# Designing a nanobody against ribosomal protein bL21

The target is bacterial large ribosomal subunit protein bL21.

Target sequence: MFAIIELGAKQFKVSPDQVFVAEKTGNTVGSTVETKVLLLSDNNKVNIGSPALSGAKVTLKVLEDCKGEKIHGFKYKKRKNYKKSWGHRQQLQKLQVVSISG

Starting nanobody, numbered sequentially: QVQLVESGGGSVQAGGSLRLSCAASGQTSGIDFMGWFRQAPGKEREGVAALDLRGDKTYYADSVKGRFTVSLDNAKNTVYLQMNSLKPEDTALYYCAAALSILLRRRVTNGELYWGQGTQVTVSA

Predicted starting complex, target first:
């Protein structure tokens, strides 16, 4: 069983109980997030939504905030404002799939 | 990064067959999912068939079971969708998608899908 969900501007393959990392969505640690489901495979069933799978839900729990790798390619090495880029790391959240229903 | 290129779309009469191909290139090691989605005019994108490469399993939408077969050619990094007994309702733009495995701490993409540009399938009554 798995689902394809839309979270922010990206799509993810998720499975029950899976823990994964994605860009922050503005939700606080401990909260839950329901996502749009593009595809749900349950016992080899693939459900179709128009415009969304109205009977399908994927619920995520925000487990913690985290940061990604430092981003290279910044031109902030110009003497000016280079300090702004030293601590820049992608703002991420660790999420857990708490339910997939359809 | 992974690039996906679909091919094999076209027009066919109802009852006919087509074989779609999706060639993956770039950083293809670590792909653990490949699948086919479609979007008909005026409708939302929907899943059609998928391969879960970690578990060596295939999945099909009920509407295509018994008619469509998804398969993989590892030597060519290419996934196929064999479409038999085509119906007018199978008319859509077909997309290939792939997800990569999460590796180590340096990965921020966690099952994120990569998409091809799509290939059109049209089935006449």
């Amino acid at each position: 069983m798995f689902a394809i969900i839309e979270l922010g501007a990206k799509q993810f393959k998720v499975s029950p109980d899976q823990v994964f990392v994605a860009e922050k969505t503005g939700n606080t640690v401990g909260s839950t997030v329901e996502t749009k489901v593009l595809l749900l495979s349950d016992n080899n069933k693939v459900n179709i939504g128009s415009p969304a799978l109205s009977g399908a839900k994927v619920t995520l729990k925000v487990l913690e905030d985290c940061k990604g790798e430092k981003i290279h390619g910044f031109k902030y090495k110009k003497r000016k404002n280079y300090k702004k880029s030293w601590g820049h790391r992608q703002q991420l959240q660790k999420l857990q799939v708490v339910s997939i229903s359809g | 990064q992974v690039q996906l290129v679909e091919s094999g779309g076209g027009s066919v009469q109802a009852g006919g067959s087509l074989r779609l191909s999706c060639a993956a290139s770039g950083q293809t090691s670590g792909i653990d999912f490949m699948g086919w989605f479609r979007q008909a005019p005026g409708k939302e994108r929907e899943g059609v068939a998928a391969l879960d490469l970690r578990g060596d399993k295939t999945y099909y939408a009920d509407s295509v079971k018994g008619r469509f077969t998804v398969s993989l050619d590892n030597a060519k990094n290419t996934v196929y969708l064999q479409m038999n007994s085509l119906k007018p309702e199978d008319t859509a733009l077909y997309y290939c998608a792939a997800a990569l495995s999460i590796l180590l701490r340096r990965r921020v993409t966690n099952g994120e899908l990569y998409w091809g540009q799509g290939t059109q399938v049209t089935v006449s009554a």

All structures and changes in affinity here are computed predictions, not measurements.

## T109I

Binder T109, in CDR3, has no lasting contact with the target. What does isoleucine do here?

Result: The replacement is expected to enhance affinity, and the variant becomes the running best. The I109 backbone hydrogen-bonds to target Q18 and V19, while binder R45 gains a salt bridge to target E6. Isoleucine may favor an extended backbone suited to such pairing.

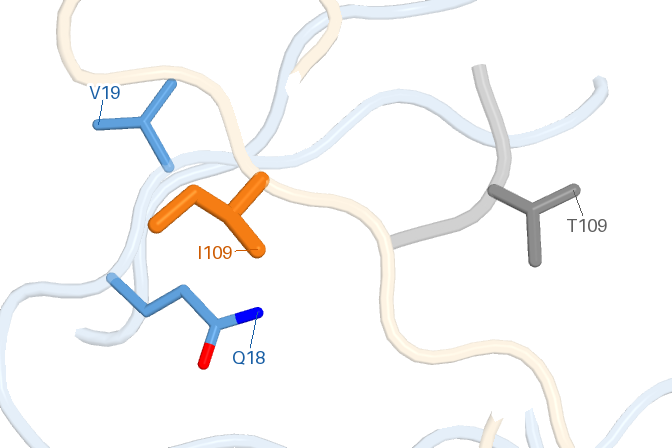
T109I with target Q18 and V19; old side chains are gray, new ones orange and target residues blue. Throughout, dashed lines are the polar contacts of just the one model drawn; only those that persist from model to model count as bonds in the text.

## Y59S, A99V and R107L

Y59 in CDR2 rests on target F2 and V46. In CDR3, A99 meets target K13 and R107 grazes target V19. How does this trio fare?

Result: Expected affinity falls sharply, and no reliable binding arrangement emerges. Losing the aromatic ring may contribute, but the effects cannot be separated.

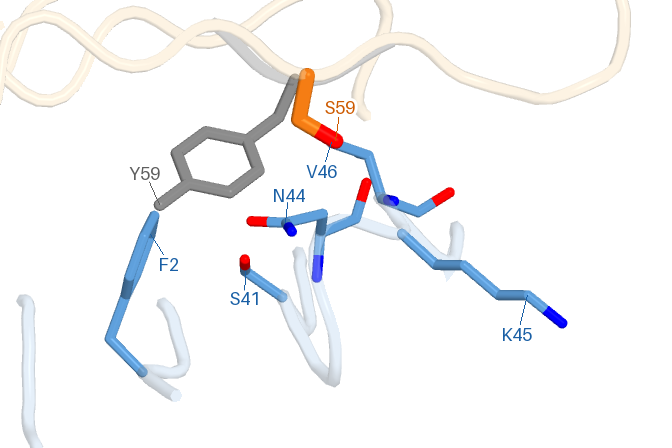
Y59S with target F2, S41 and V46.

## R107V and V108E

Binder R107 brushes target V19, and V108 packs against it. What if valine and glutamate take their places?

Result: The pair is expected to reduce affinity greatly. Neither new residue holds a contact, framework F37 leaves target L38, and the binder's R45 salt bridge disappears. Glutamate probably suits this nonpolar patch poorly.

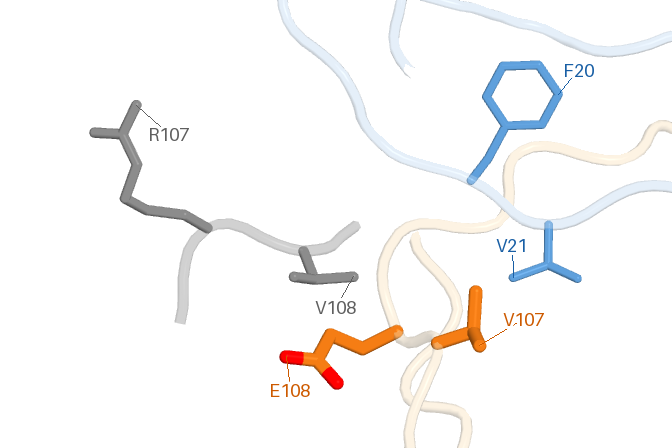
R107V and V108E with target F20 and V21.

## F33G and R107K

F33 in CDR1 lies against target F2, I4 and K13, while R107 skims target V19. What follows from glycine and lysine?

Result: A large reduction in affinity is expected, with the binder's placement uncertain. Since lysine preserves the charge, removing the phenyl ring is the likelier cause.

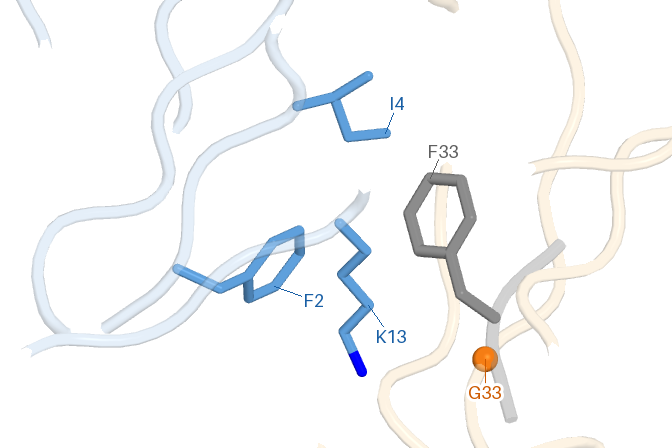
F33G with target F2, I4 and K13.

## L104F

L104 in CDR3 sits against target V21. How does an aromatic side chain compare?

Result: It is expected to reduce affinity. F104 finds no steady partner, and the binder loses contacts with target L38 and E6, though its E44 reaches target P51. The rigid ring may fit less well than leucine.

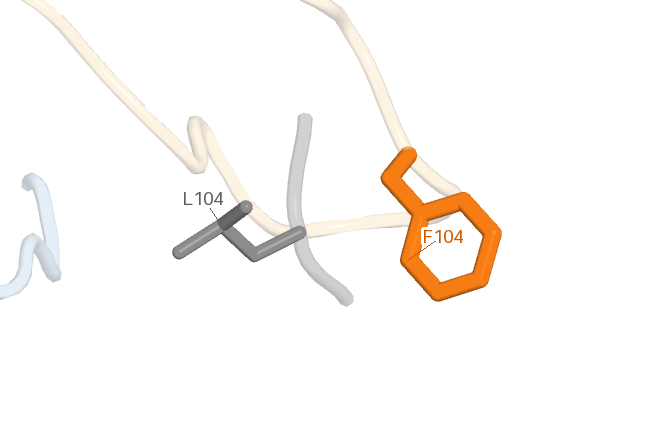
L104F, with no target residue near enough to draw.

## A99R, I109V and L113I

Binder A99 touches target K13, and I109 bonds to target Q18 and V19. L113 in CDR3 nestles among target I4, Q11, F12 and K13, pairing backbones with Q11. What happens when all three change?

Result: Predicted affinity drops steeply, and no dependable complex is modelled. Arginine might repel target K13, and isoleucine's branching might disturb the leucine site.

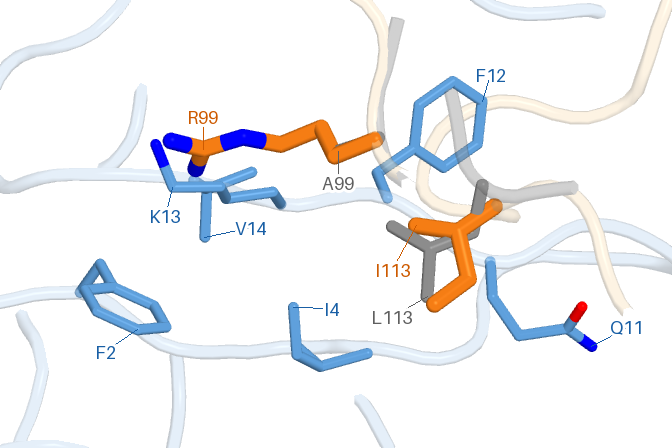
L113I and A99R with target I4, Q11, F12 and K13.

## A99V and I109G

Binder A99 packs against target K13, and the I109 backbone bonds to target Q18 and V19. What do valine and glycine bring?

Result: This variant is expected to reduce affinity. V99 keeps its contact, but G109 loses the hydrogen bonds, and the framework contacts shift as with L104F. Flexible glycine plausibly loosens the backbone pairing.

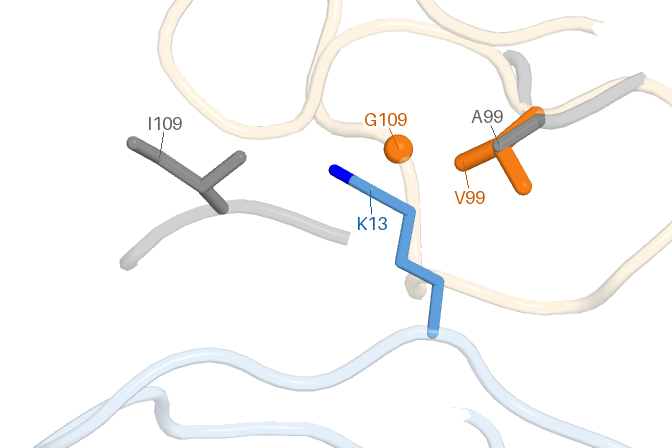
A99V and I109G with target K13.

## D32I, L104F and L113I

D32 in CDR1 forms a salt bridge with target K13, L104 touches target V21, and L113 fills the site around target I4 and F12. How do these nonpolar replacements fare?

Result: Much weaker binding is predicted, without a settled pose. Isoleucine cannot keep the salt bridge, and L104F is unfavorable alone, so several penalties may combine.

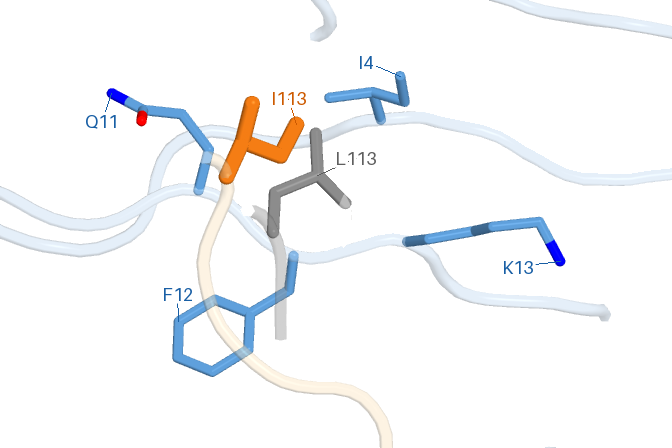
L113I with target I4, Q11, F12 and K13.

## Y59Q, A99W and L104K

Binder Y59 contacts target F2 and V46, A99 meets target K13, and L104 meets target V21. What comes of changing their size and polarity?

Result: The combination is expected to reduce affinity severely. Its contacts cannot be trusted, but tryptophan may crowd a small space, and lysine puts charge at a nonpolar contact.

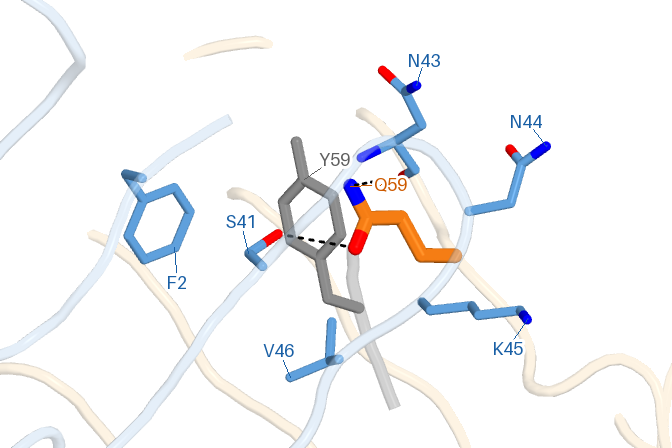
Y59Q with target F2, S41 and V46.

## Y59K and G111S

Binder Y59 leans on target F2 and V46, while G111 in CDR3 pairs backbones with target K13. What do lysine and serine change?

Result: Together they are expected to enhance affinity, and both join T109I in the running best. K59 retains target V46, and S111 adds packing against target K13 to its backbone bond. That packing may help offset lost contacts with target L38 and E6, though neither replacement is tested alone.

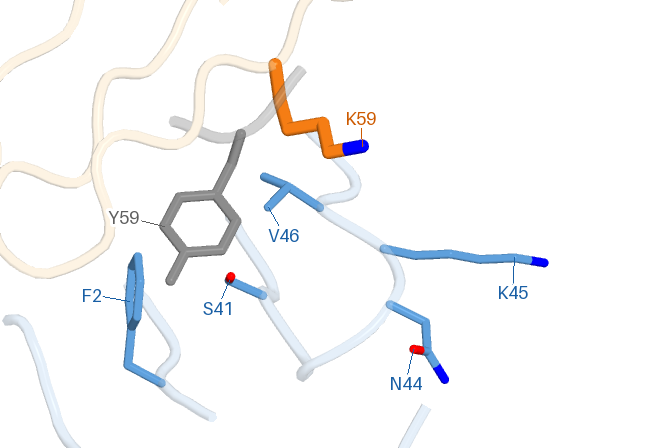
Y59K with target F2, S41 and V46.

## K57R

K57 in CDR2 hydrogen-bonds to the backbone of target N43. Does arginine behave differently?

Result: Expected affinity is essentially unchanged, so K57 stays. R57 only grazes target N43, suggesting that the bond contributes little.

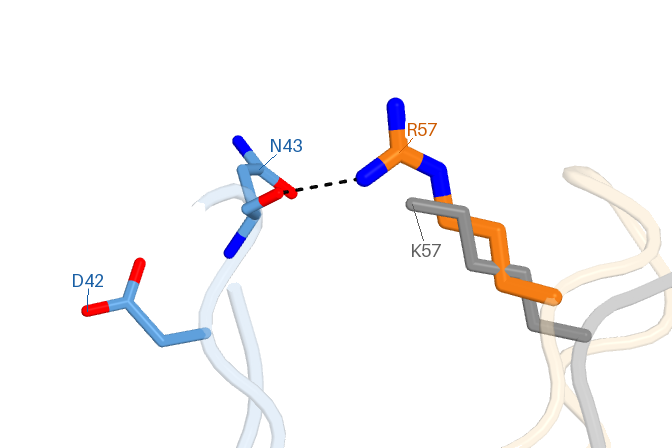
K57R with target D42 and N43.

## V108L and S111G

Binder V108 covers target V19 and F20, and S111 both bonds to and packs against target K13. What if one grows and the other reverts?

Result: A large loss of affinity is expected. L108 trades target F20 for K94, and G111 keeps only its backbone bond. Elsewhere, packing is gained at target I4 and I48 but lost at K13, L39 and V21, suggesting that the binder settles differently.

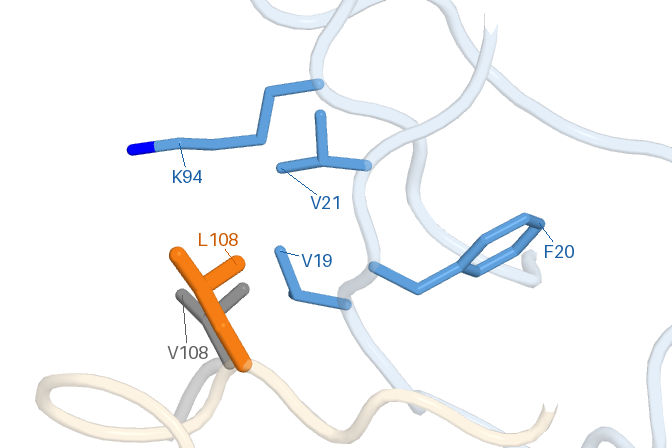
V108L with target V19, F20, V21 and K94.

## L113G

Binder L113 contacts target I4, Q11, F12 and K13. What happens without its side chain?

Result: This single replacement is expected to reduce affinity greatly, leaving no convincing docked arrangement. Leucine probably anchors CDR3 and steadies its backbone bond to target Q11.

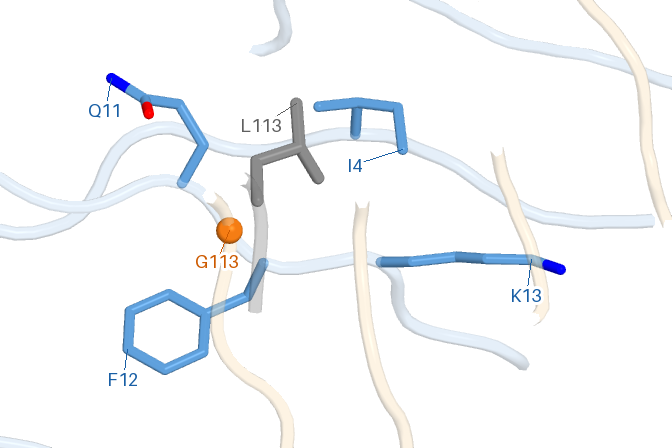
L113G with target I4, Q11, F12 and K13.

## D32N, T58I and L100V

Binder D32 packs against target K13 and pairs with its charge. T58 in CDR2 and L100 in CDR3 have no regular target partner. How does this set perform?

Result: It is expected to enhance affinity, and all three replacements enter the running best. N32 hydrogen-bonds to target K13, while I58 and V100 still lack steady contacts. Binder F37 and A50 take over from F33 on target L39, and K59 bonds to target S41, though L104 and V108 lose some packing. The benefit may be indirect, as the contacts single out no cause.

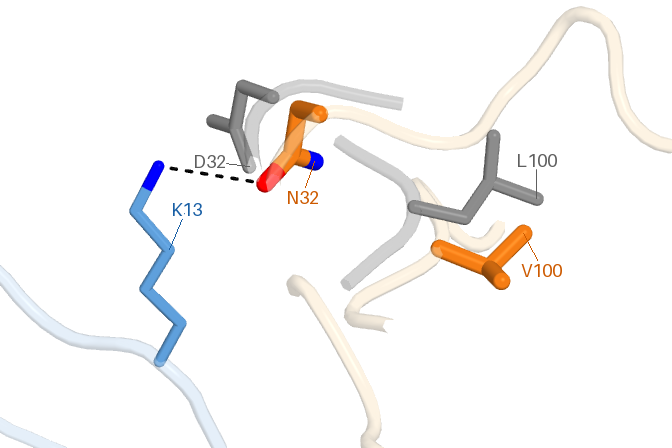
D32N and L100V with target K13.

## L104Y and L113P

Binder L104 now rests on target loop residues G68 and E69, and L113 holds the target strand at Q11 to K13. What do tyrosine and proline do?

Result: Expected affinity plunges, and the binder cannot be placed reliably. Proline lacks a backbone amide hydrogen and may disrupt pairing with target Q11.

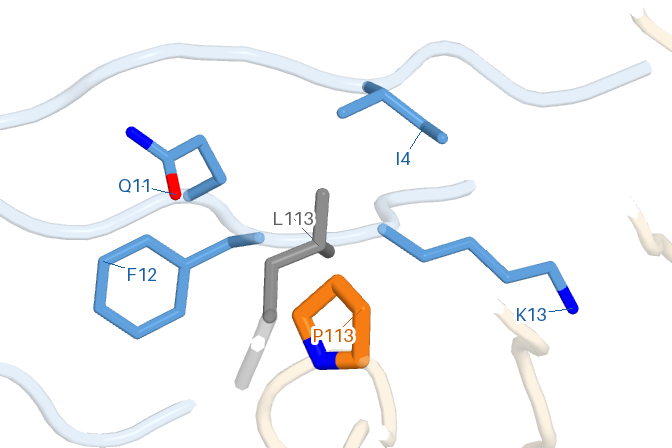
L113P with target I4, Q11, F12 and K13.

## L104Y, S111A and L113K

Binder L104 touches target G68 and E69, while S111 and L113 pair backbones with target K13 and Q11, respectively. What is the effect of replacing them together?

Result: The variant is expected to reduce affinity markedly, and its pose is unresolved. A charge beside target I4 and F12 is a plausible cause.

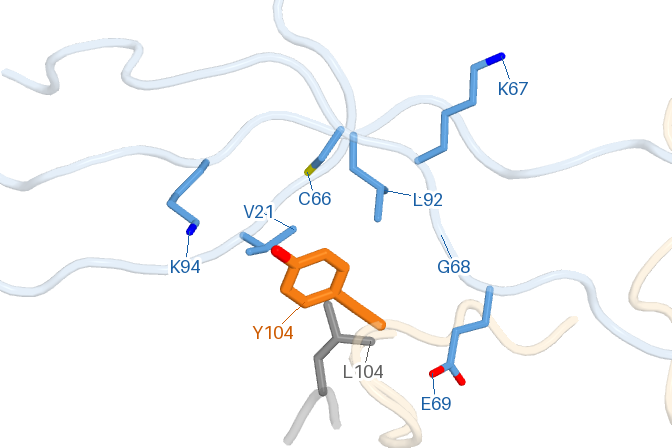
L104Y with target V21, K67, G68 and E69.

## N110S, E112M and L113R

In CDR3, N110 contacts target F12 and F20 and bonds to the target V21 backbone. E112 forms a salt bridge with target K10 and, like L113, packs against target F12. How does this stretch respond?

Result: Far lower affinity is predicted, with no trustworthy interface. Methionine cannot form the salt bridge, and arginine probably suits the leucine site poorly.

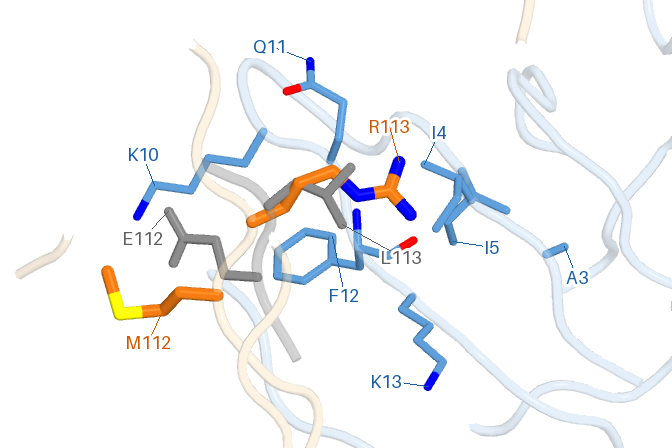
E112M and L113R with target I4, K10, Q11 and F12.

## L113T

Binder L113 spans target I4, Q11, F12 and K13. How does smaller, polar threonine compare?

Result: It is expected to reduce affinity greatly. T113 keeps only its packing and backbone bond with target Q11, and binder A50 and K59 lose contacts with target L39 and K45. Backbone pairing apparently cannot make up for leucine's nonpolar bulk.

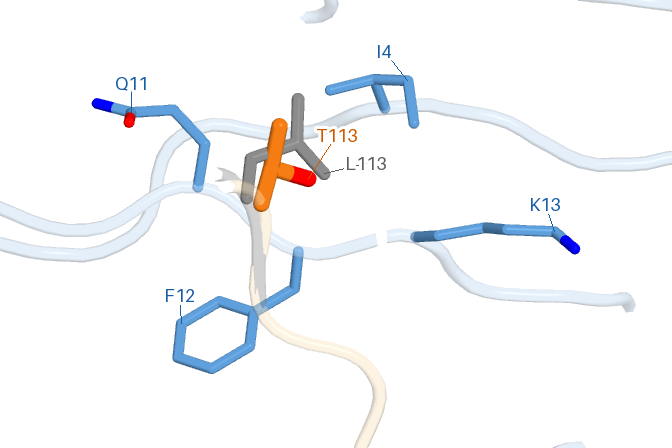
L113T with target I4, Q11, F12 and K13.

## R54D

R54 in CDR2 makes no persistent target contact. Does reversing its charge matter?

Result: Predicted affinity stays about level, and R54 is retained. D54 merely brushes target K13, probably too loosely to benefit from the opposite charge.

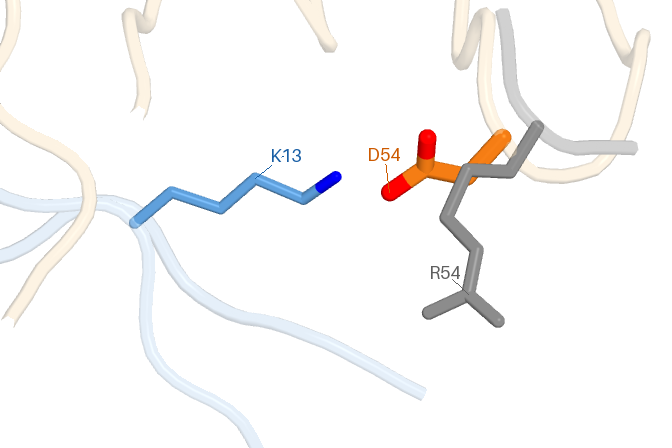
R54D with target K13.

## The final design

The overall best carries D32N, T58I, Y59K, L100V, T109I and G111S. It is expected to bind far more strongly than the starting nanobody, and its interface is predicted with confidence.

Final sequence: QVQLVESGGGSVQAGGSLRLSCAASGQTSGINFMGWFRQAPGKEREGVAALDLRGDKIKYADSVKGRFTVSLDNAKNTVYLQMNSLKPEDTALYYCAAAVSILLRRRVINSELYWGQGTQVTVSA

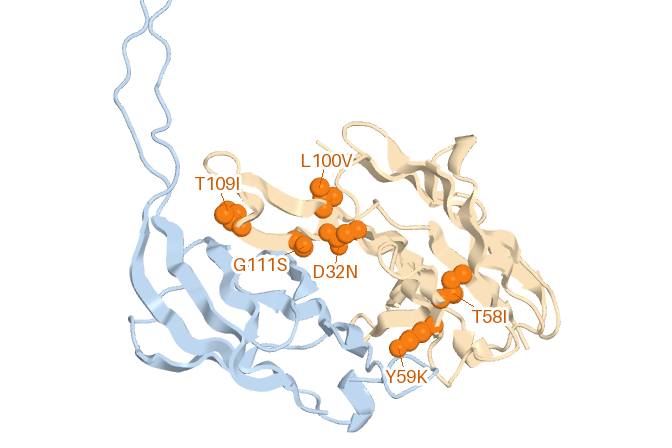
The final complex, with the target pale blue, the binder pale orange and side chains changed from the start as orange spheres.

## What this target wants from a binder

The predictions favor a CDR3 that pairs backbones with the target: binder I109 with target V21, S111 with K13, and L113 with Q11. Leucine at 113 is the clearest preference, since glycine or threonine alone greatly reduces expected affinity. Nearby, binder N110 supplies a hydrogen bond and E112 a negative charge for target K10.

Outside CDR3, the favored design keeps aromatic F33 and F37 against the nonpolar target residues F2, I4, L38 and L39. Binder N32 offers target K13 a neutral hydrogen-bonding partner, and the long, polar K59 reaches along the target from S41 to I48.

The predictions argue against replacing binder L113 or putting phenylalanine at 104. Less certainly, because the evidence comes from combined replacements, they disfavor glycine at binder positions 33 and 109, bulky residues at 99, and glutamate or leucine in place of V108.